The target surface that the binder came to cover lay roughly in the C-terminal half of a TIGR04454 family lipoprotein from a Leptospiraceae bacterium. It was mostly helical, with a few loop residues, and mixed nonpolar side chains with polar and charged ones. All structures here were modelled, and every effect on binding is a prediction drawn from them.

Target sequence: MKHLSLSILLLLAITVFNCKDQSVSSAECTPVVQSMLGNFGDMNPNATDEEKEKAKVMLTPVLQKECESGKYKLECLKSAKSIAELQNCKN

Starting minibinder, 88 residues: MEEVIEKILEQIKKESSNPDVKRVVRYAKYLVRLTKKSKNKKAVRRVLRRAIRIFRRILEEGSDKYAIEVKTAAFLAKNLSKILLPQA

Computed backbone of the complex, before any changes:
Amino acid sequence: MKHLSLSILLLLAITVFNCKDQSVSSAECTPVVQSMLGNFGDMNPNATDEEKEKAKVMLTPVLQKECESGKYKLECLKSAKSIAELQNCKN
Amino acid sequence: MEEVIEKILEQIKKESSNPDVKRVVRYAKYLVRLTKKSKNKKAVRRVLRRAIRIFRRILEEGSDKYAIEVKTAAFLAKNLSKILLPQA
Repeated sequence: MKHLSLSILLLLAITVFNCKDQSVSSAECTPVVQSMLGNFGDMNPNATDEEKEKAKVMLTPVLQKECESGKYKLECLKSAKSIAELQNCKN
Repeated sequence: MEEVIEKILEQIKKESSNPDVKRVVRYAKYLVRLTKKSKNKKAVRRVLRRAIRIFRRILEEGSDKYAIEVKTAAFLAKNLSKILLPQA
């Protein structure tokens, strides 16, 4: 027997009101991620240019998803010099 | 490709004092050694598939639980595990 009561509907309504989430659009995050990857350029100083480009390609999806989460201050992300510094940009 | 990922993981480990980063990187190194040393391809595939599930769980279930450096390491380790997993 389903107990989809008034309480569950109320919880769903609260979620809908909060679904205007603080996420950031992909278009806003694209230049932010490129800035971060540019700042991270010395992560592997002995790497060839090809290896550095592969590293950027590999890191882009995870950094993009984190930026789009809305958990971080975008201007802070643009300035971060390492992945560890990104936690300092959390809201 | 796998060498680039290993280099990035090592750099993240050097830059972070987070013990979860150290665990992920050590696990990833173990997977690479296992793949190179073991002649039992079926066992290696099983271990790698389990590892992929573990890293995916960190990324999905640990959205707010793990710091970004842990999630970044897990993402890279998951991709490394997929590269190490031979196609049938």

The starting design could not be placed on the target with confidence. It served as the first reference, and each round tested one change against the reference, meaning the best design up to that point.

## Round 1: Lys71 to Tyr

Binder Lys71, in helix 4, was changed to Tyr, trading a flexible, positively charged side chain for an aromatic one. With the starting placement uncertain, the lysine had no known partners. Set against the reference, the Tyr71 variant was predicted to be a weaker binder. Its placement was also unreliable, so no contact could explain the difference. Lys71 stayed.

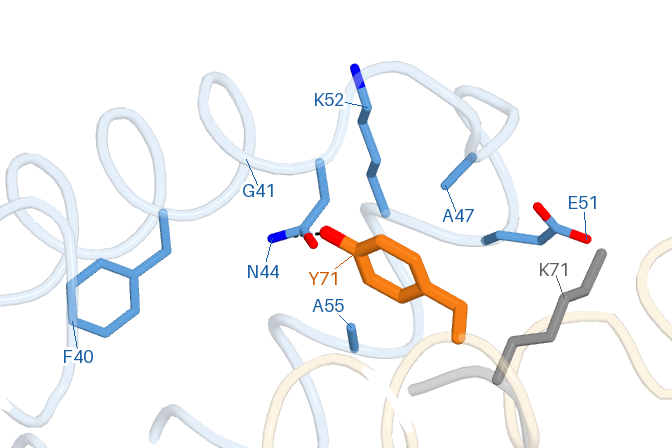
Lys71 to Tyr, with the old binder laid onto the new pose, showing the old side chain in gray, the new one in orange and target residues including Phe40, Asn44, Glu51 and Ala55 in blue. Here and below, any dashes link polar atoms that lie close in one sampled model; a bond that most other predictions lack is treated as absent in the text.

## Round 2: Thr72 to Ile

Next along helix 4, binder Thr72, likewise without assignable contacts, became Ile. This change was expected to leave the binder better able to bind the target. The model now settled on a definite pose, with Ile72 resting against target Val62, Leu63 and Ile83. Both side chains branch at the beta carbon, but isoleucine is longer and has no hydroxyl. It probably filled this nonpolar patch without the cost of burying a polar group. The Ile72 design became the reference.

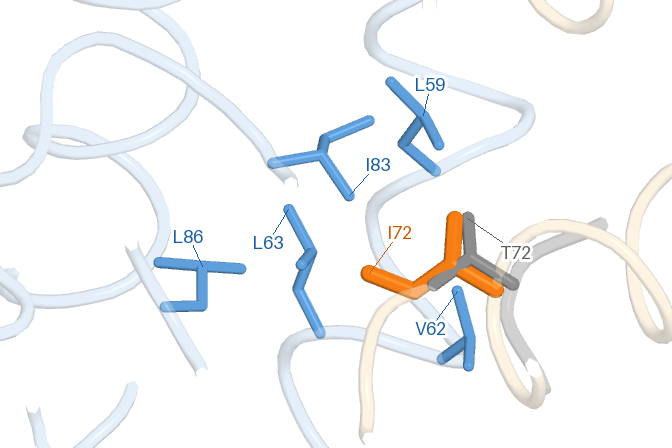
Thr72 to Ile, shown with target Leu59, Val62, Leu63, Ile83 and Leu86.

## Round 3: Gln11 to Met

Binder Gln11, in helix 1, only grazed target Met43 and was changed to Met. The prediction was that the Met11 binder would bind less avidly than the reference. The methionine brushed target Asn44 instead and found no substantial packing. A polar amide may simply have suited this edge of the interface better, though such faint contacts explained little. Gln11 was retained.

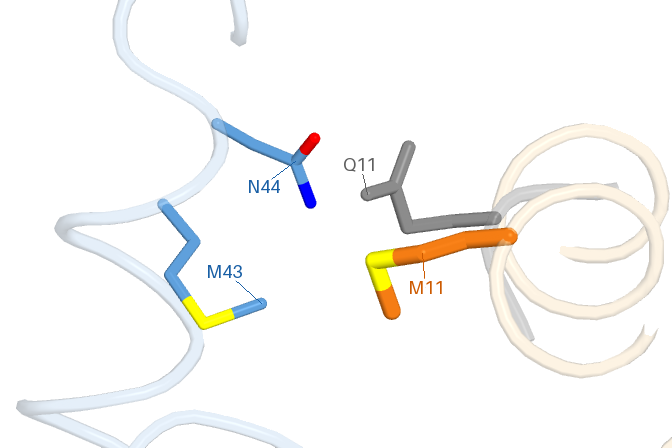
Gln11 to Met, shown with target Met43 and Asn44.

## Round 4: Lys71 to Met

In the reference, binder Lys71 lay against target Glu66 and formed a salt bridge with it, while also sitting near the like charge of the target's own Lys71. It was changed to Met, which has a similar shape but no charge. In the models, this variant behaved as a severely compromised binder, and it no longer had a dependable pose. The attraction to Glu66 apparently mattered more than any repulsion from the nearby target lysine. The binder kept Lys71.

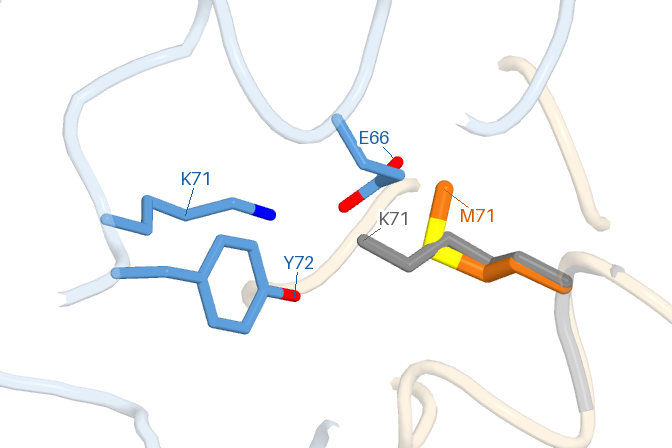
Lys71 to Met, with the variant laid onto the earlier design's pose beside target Glu66, Lys71 and Tyr72.

## Round 5: Val24 to Ile

Binder Val24, in helix 2, had no lasting contact with the target. It was changed to Ile, one carbon larger. The variant was predicted to gain a great deal of affinity. Ile24 stayed clear of the target too, so the contacts did not account for the gain. The extra carbon may have improved packing within the binder and steadied the helices that faced the target, but that was conjecture. Ile24 joined Ile72 in the reference.

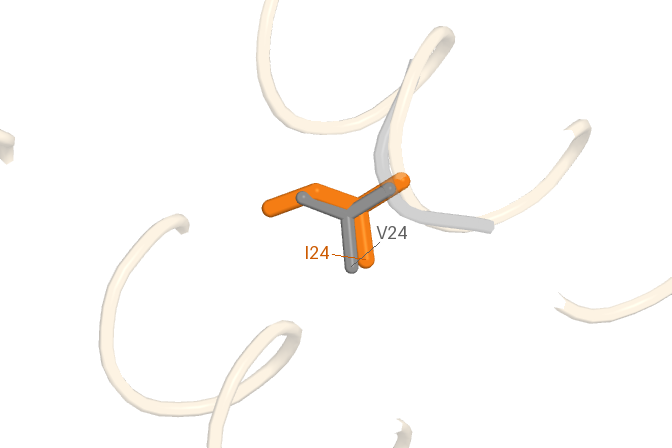
Val24 to Ile, with no target residue close enough to be drawn.

## Round 6: Ile72 to Thr

Binder Ile72, seated against target Val62, Leu63 and Ile83, was returned to Thr, this time with Ile24 present. Compared with the reference, the Thr72 variant was modelled as a far weaker binder. The pose became uncertain again. Whatever Ile24 contributed, it evidently could not make up for a smaller, more polar side chain at this nonpolar patch. Ile72 remained.

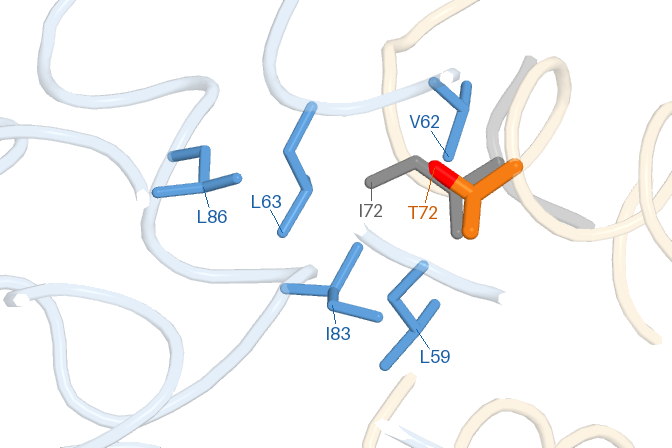
Ile72 to Thr, shown with target Leu59, Val62, Leu63, Ile83 and Leu86.

## Round 7: Leu59 to Phe

Binder Leu59, in helix 3, made only glancing contact with target Lys65 and was changed to the bulkier Phe. The models suggested that this left the binder about as able to bind as before. The ring lay against target Val62 and Lys65, so the position had room for it. The added contact was perhaps too peripheral to matter, a reminder that touching more of the target need not improve a design. The reference kept Leu59.

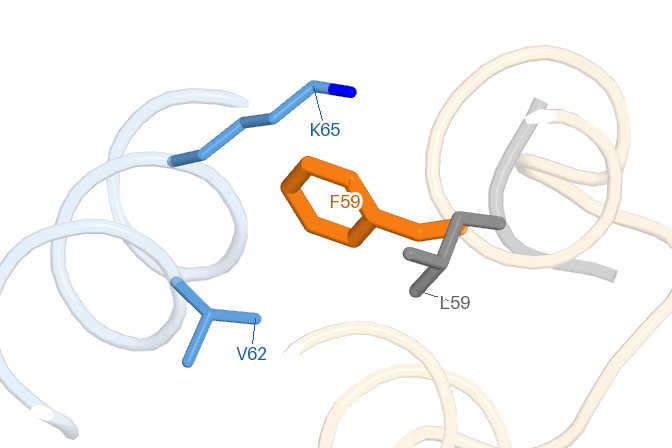
Leu59 to Phe, shown with target Val62 and Lys65.

## Round 8: Ile72 to Val

Binder Ile72, in contact with target Val62, Leu63 and Ile83, was shortened by one carbon to Val. The Val72 binder was expected to bind much less avidly than the reference. Valine still met Val62 and Ile83 but no longer reached Leu63. Since valine is about the size of threonine but has no hydroxyl, this suggested that being nonpolar was not enough and that the patch also needed isoleucine's reach. Ile72 was kept.

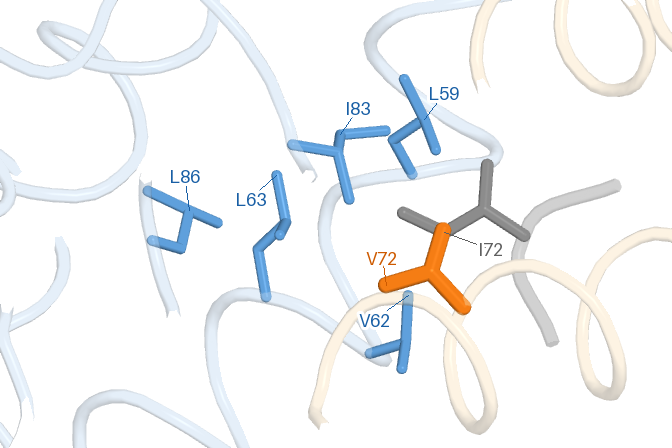
Ile72 to Val, shown with target Leu59, Val62, Leu63, Ile83 and Leu86.

## Round 9: Glu69 to Gly

Binder Glu69, near the start of helix 4, lightly brushed target Ile83 and Gln87. It was changed to Gly, removing the side chain. The variant behaved computationally as a badly compromised binder and lost its well-defined pose. Those light contacts seemed too small to explain so large a loss. Glycine favors helices poorly, so it may have loosened the segment carrying binder Lys71 and Ile72. Glu69 stayed.

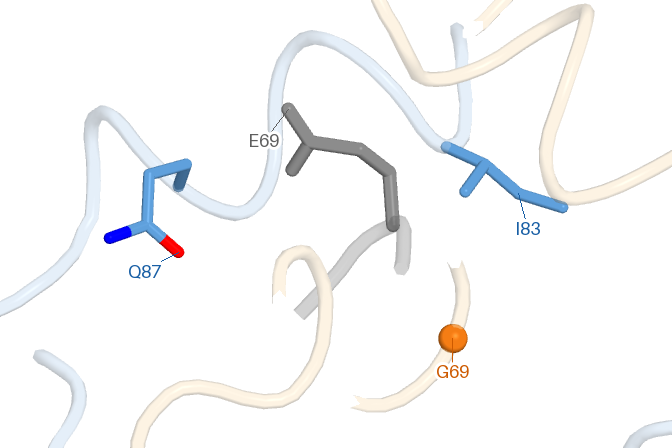
Glu69 to Gly, with the variant laid onto the earlier design's pose beside target Ile83 and Gln87.

## Round 10: Glu69 to Val

The same binder glutamate, with its faint contacts to target Ile83 and Gln87, was next changed to Val. This variant was predicted to lose much of its affinity. Valine did settle against Ile83, but the contact with Gln87 disappeared. Both glycine and valine lack glutamate's charge and form helices less readily, and an acidic side chain can stabilize the first turn of a helix. Either property could have explained both results. The reference retained Glu69.

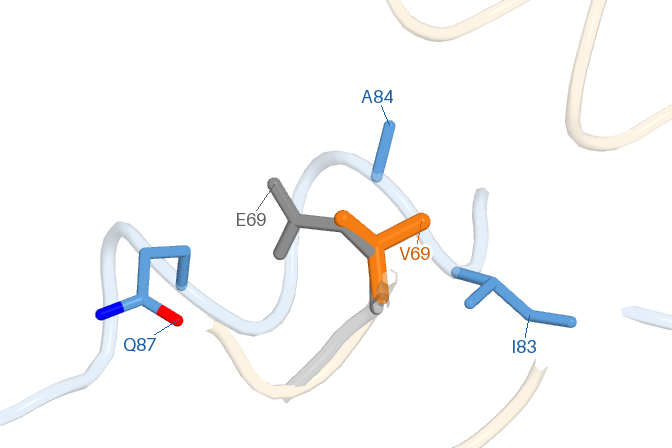
Glu69 to Val, shown with target Ile83, Ala84 and Gln87.

## Round 11: Lys71 to Ser

Binder Lys71, still lying along target Glu66 and paired with its charge, was changed to the small, polar Ser. Against the reference, the Ser71 variant was computed to be a much weaker binder. No trustworthy pose remained. Methionine had offered length and serine offered polarity, while tyrosine, tested before any pose was established, had offered bulk. None supplied a positive charge, which was the likeliest requirement opposite Glu66. Lys71 was left in place.

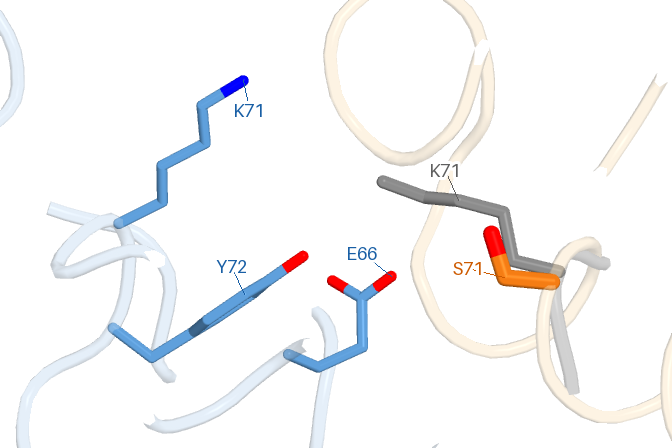
Lys71 to Ser, shown with target Glu66, Lys71 and Tyr72.

## Round 12: Ala67 to Ser

Binder Ala67, in the loop leading into helix 4, rested against target Gln87. It was changed to Ser, adding a hydroxyl. The change was expected to make the binder better able to bind the target. Ser67 rested against the same glutamine and showed no new hydrogen bond to the target, so the contacts left the gain unexplained. Serine often caps the start of a helix, and it may have done so here while also suiting a polar neighbor. Ser67 was carried into the reference alongside Ile24 and Ile72.

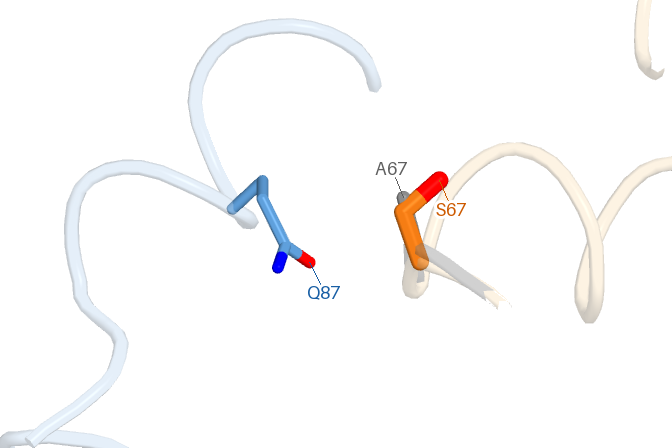
Ala67 to Ser, shown with target Gln87.

## Round 13: Lys82 to Leu

Binder Lys82, toward the far end of helix 4, made no consistent contact with the target and was changed to Leu. The models indicated that the Leu82 binder should bind far less avidly than the reference. Leucine did not engage the target either, although binder Asn79 newly met target Met58. That contact did not explain the loss. Replacing a charge with a greasy side chain may have disturbed the helix or shifted how it sat. Lys82 was retained.

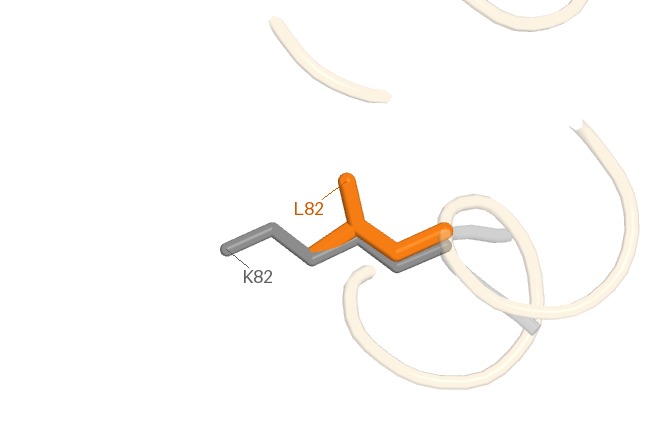
Lys82 to Leu, with no target residue close enough to be drawn.

## Round 14: Lys29 to Arg

Binder Lys29, in helix 2, had no regular partner on the target and was changed to Arg. In the predictions, the variant behaved as a binder roughly equivalent to the reference. Arg29 also stayed out of the interface. Exchanging one long, positive side chain for another probably altered little that the target could sense. The reference continued with Lys29.

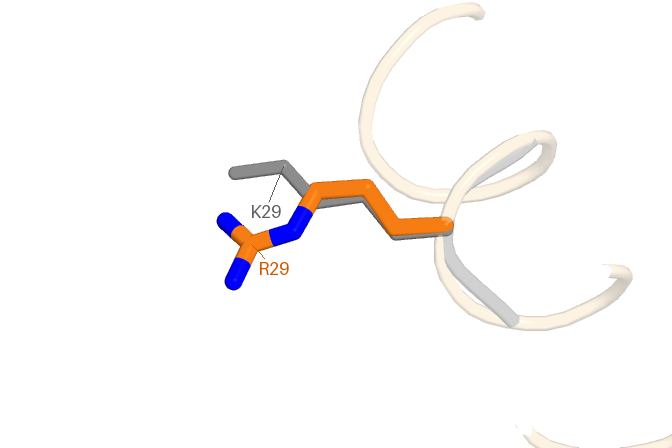
Lys29 to Arg, with no target residue close enough to be drawn.

## Round 15: Met1 to Leu

Binder Met1, just ahead of helix 1, lay against target Lys54 and Met58. It was changed to Leu, which is also nonpolar but shorter and branched. The variant was expected to lose affinity by a wide margin. Leu1 kept the contact with Met58 and gave up the one with Lys54. Methionine's flexible, unbranched chain probably let it span both Met58 and the hydrocarbon stem of the lysine. Met1 stayed.

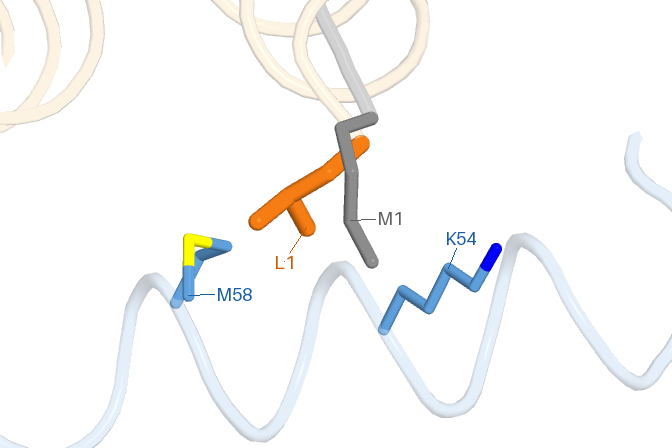
Met1 to Leu, shown with target Lys54 and Met58.

## Round 16: Ser67 to Gly

Binder Ser67, the loop residue resting on target Gln87, was changed to Gly. Set against the reference, the Gly67 variant was predicted to be a far weaker binder. Glycine only skimmed Gln87, while binder Glu69 now leaned on target Ala84 and Gln87, evidently without compensating. Alanine and serine had both kept fuller contact with Gln87, so a side chain here probably helped to hold that contact and to restrain the loop. Ser67 was kept.

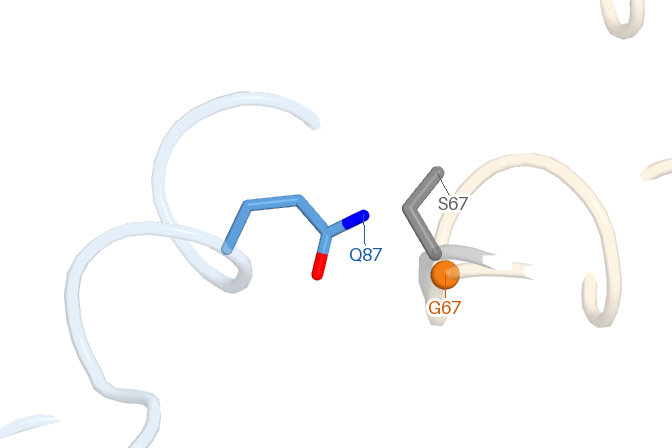
Ser67 to Gly, shown with target Gln87.

## The resulting design

The best design was the reference established in round 12, carrying Thr72 to Ile, Val24 to Ile and Ala67 to Ser. It had a confidently modelled interface and was predicted to bind far better than the starting design.

Final sequence: MEEVIEKILEQIKKESSNPDVKRIVRYAKYLVRLTKKSKNKKAVRRVLRRAIRIFRRILEEGSDKYSIEVKIAAFLAKNLSKILLPQA

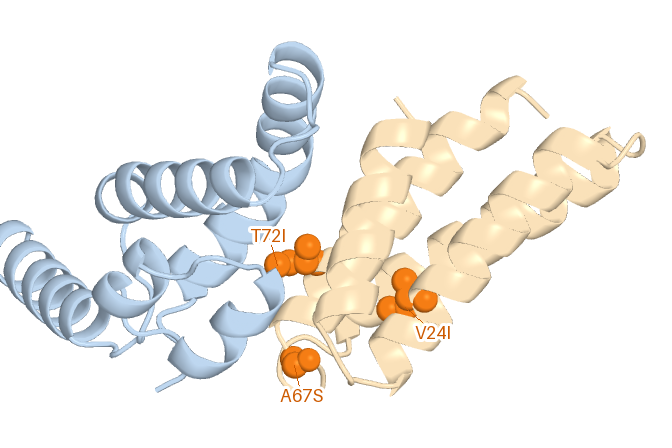
The whole final complex, with the target in pale blue, the binder in pale orange and the side chains that differ from the start as orange spheres.

## What the target wanted

The predictions favored nonpolar packing from binder helices 1 and 4, flanked by complementary charges. The clearest preferences were Ile at binder position 72, long enough to reach target Leu63 as well as Val62 and Ile83, and a positively charged Lys at 71 opposite target Glu66. Flexible Met at position 1 suited target Lys54 and Met58, and small, polar Ser at 67 suited target Gln87.

Other binder residues carried the modelled interface but were never varied. In helix 4, Ile68 met target Glu66, Tyr72, Leu86 and Gln87, with a backbone hydrogen bond to Gln87, while Phe75 covered target Pro61 and Val62 and Leu76 met target Leu59. In helix 1, Val4, Ile5 and Ile8 lay along the target helix from Glu51 to Met58, and Ile12 reached target Ile83. Binder Lys7 and Asp64 formed salt bridges with target Glu51 and Lys71, respectively.

The predictions also favored binder Ile24, Glu69 and Lys82, which had little or no direct contact and may have acted through the binder's own structure. They argued against shortening position 72, removing the charge at 71, placing glycine at 67 or 69, and making the nonpolar substitutions tried at 11, 69 and 82. Extra contact at the rim, as with binder Phe59, brought no predicted gain.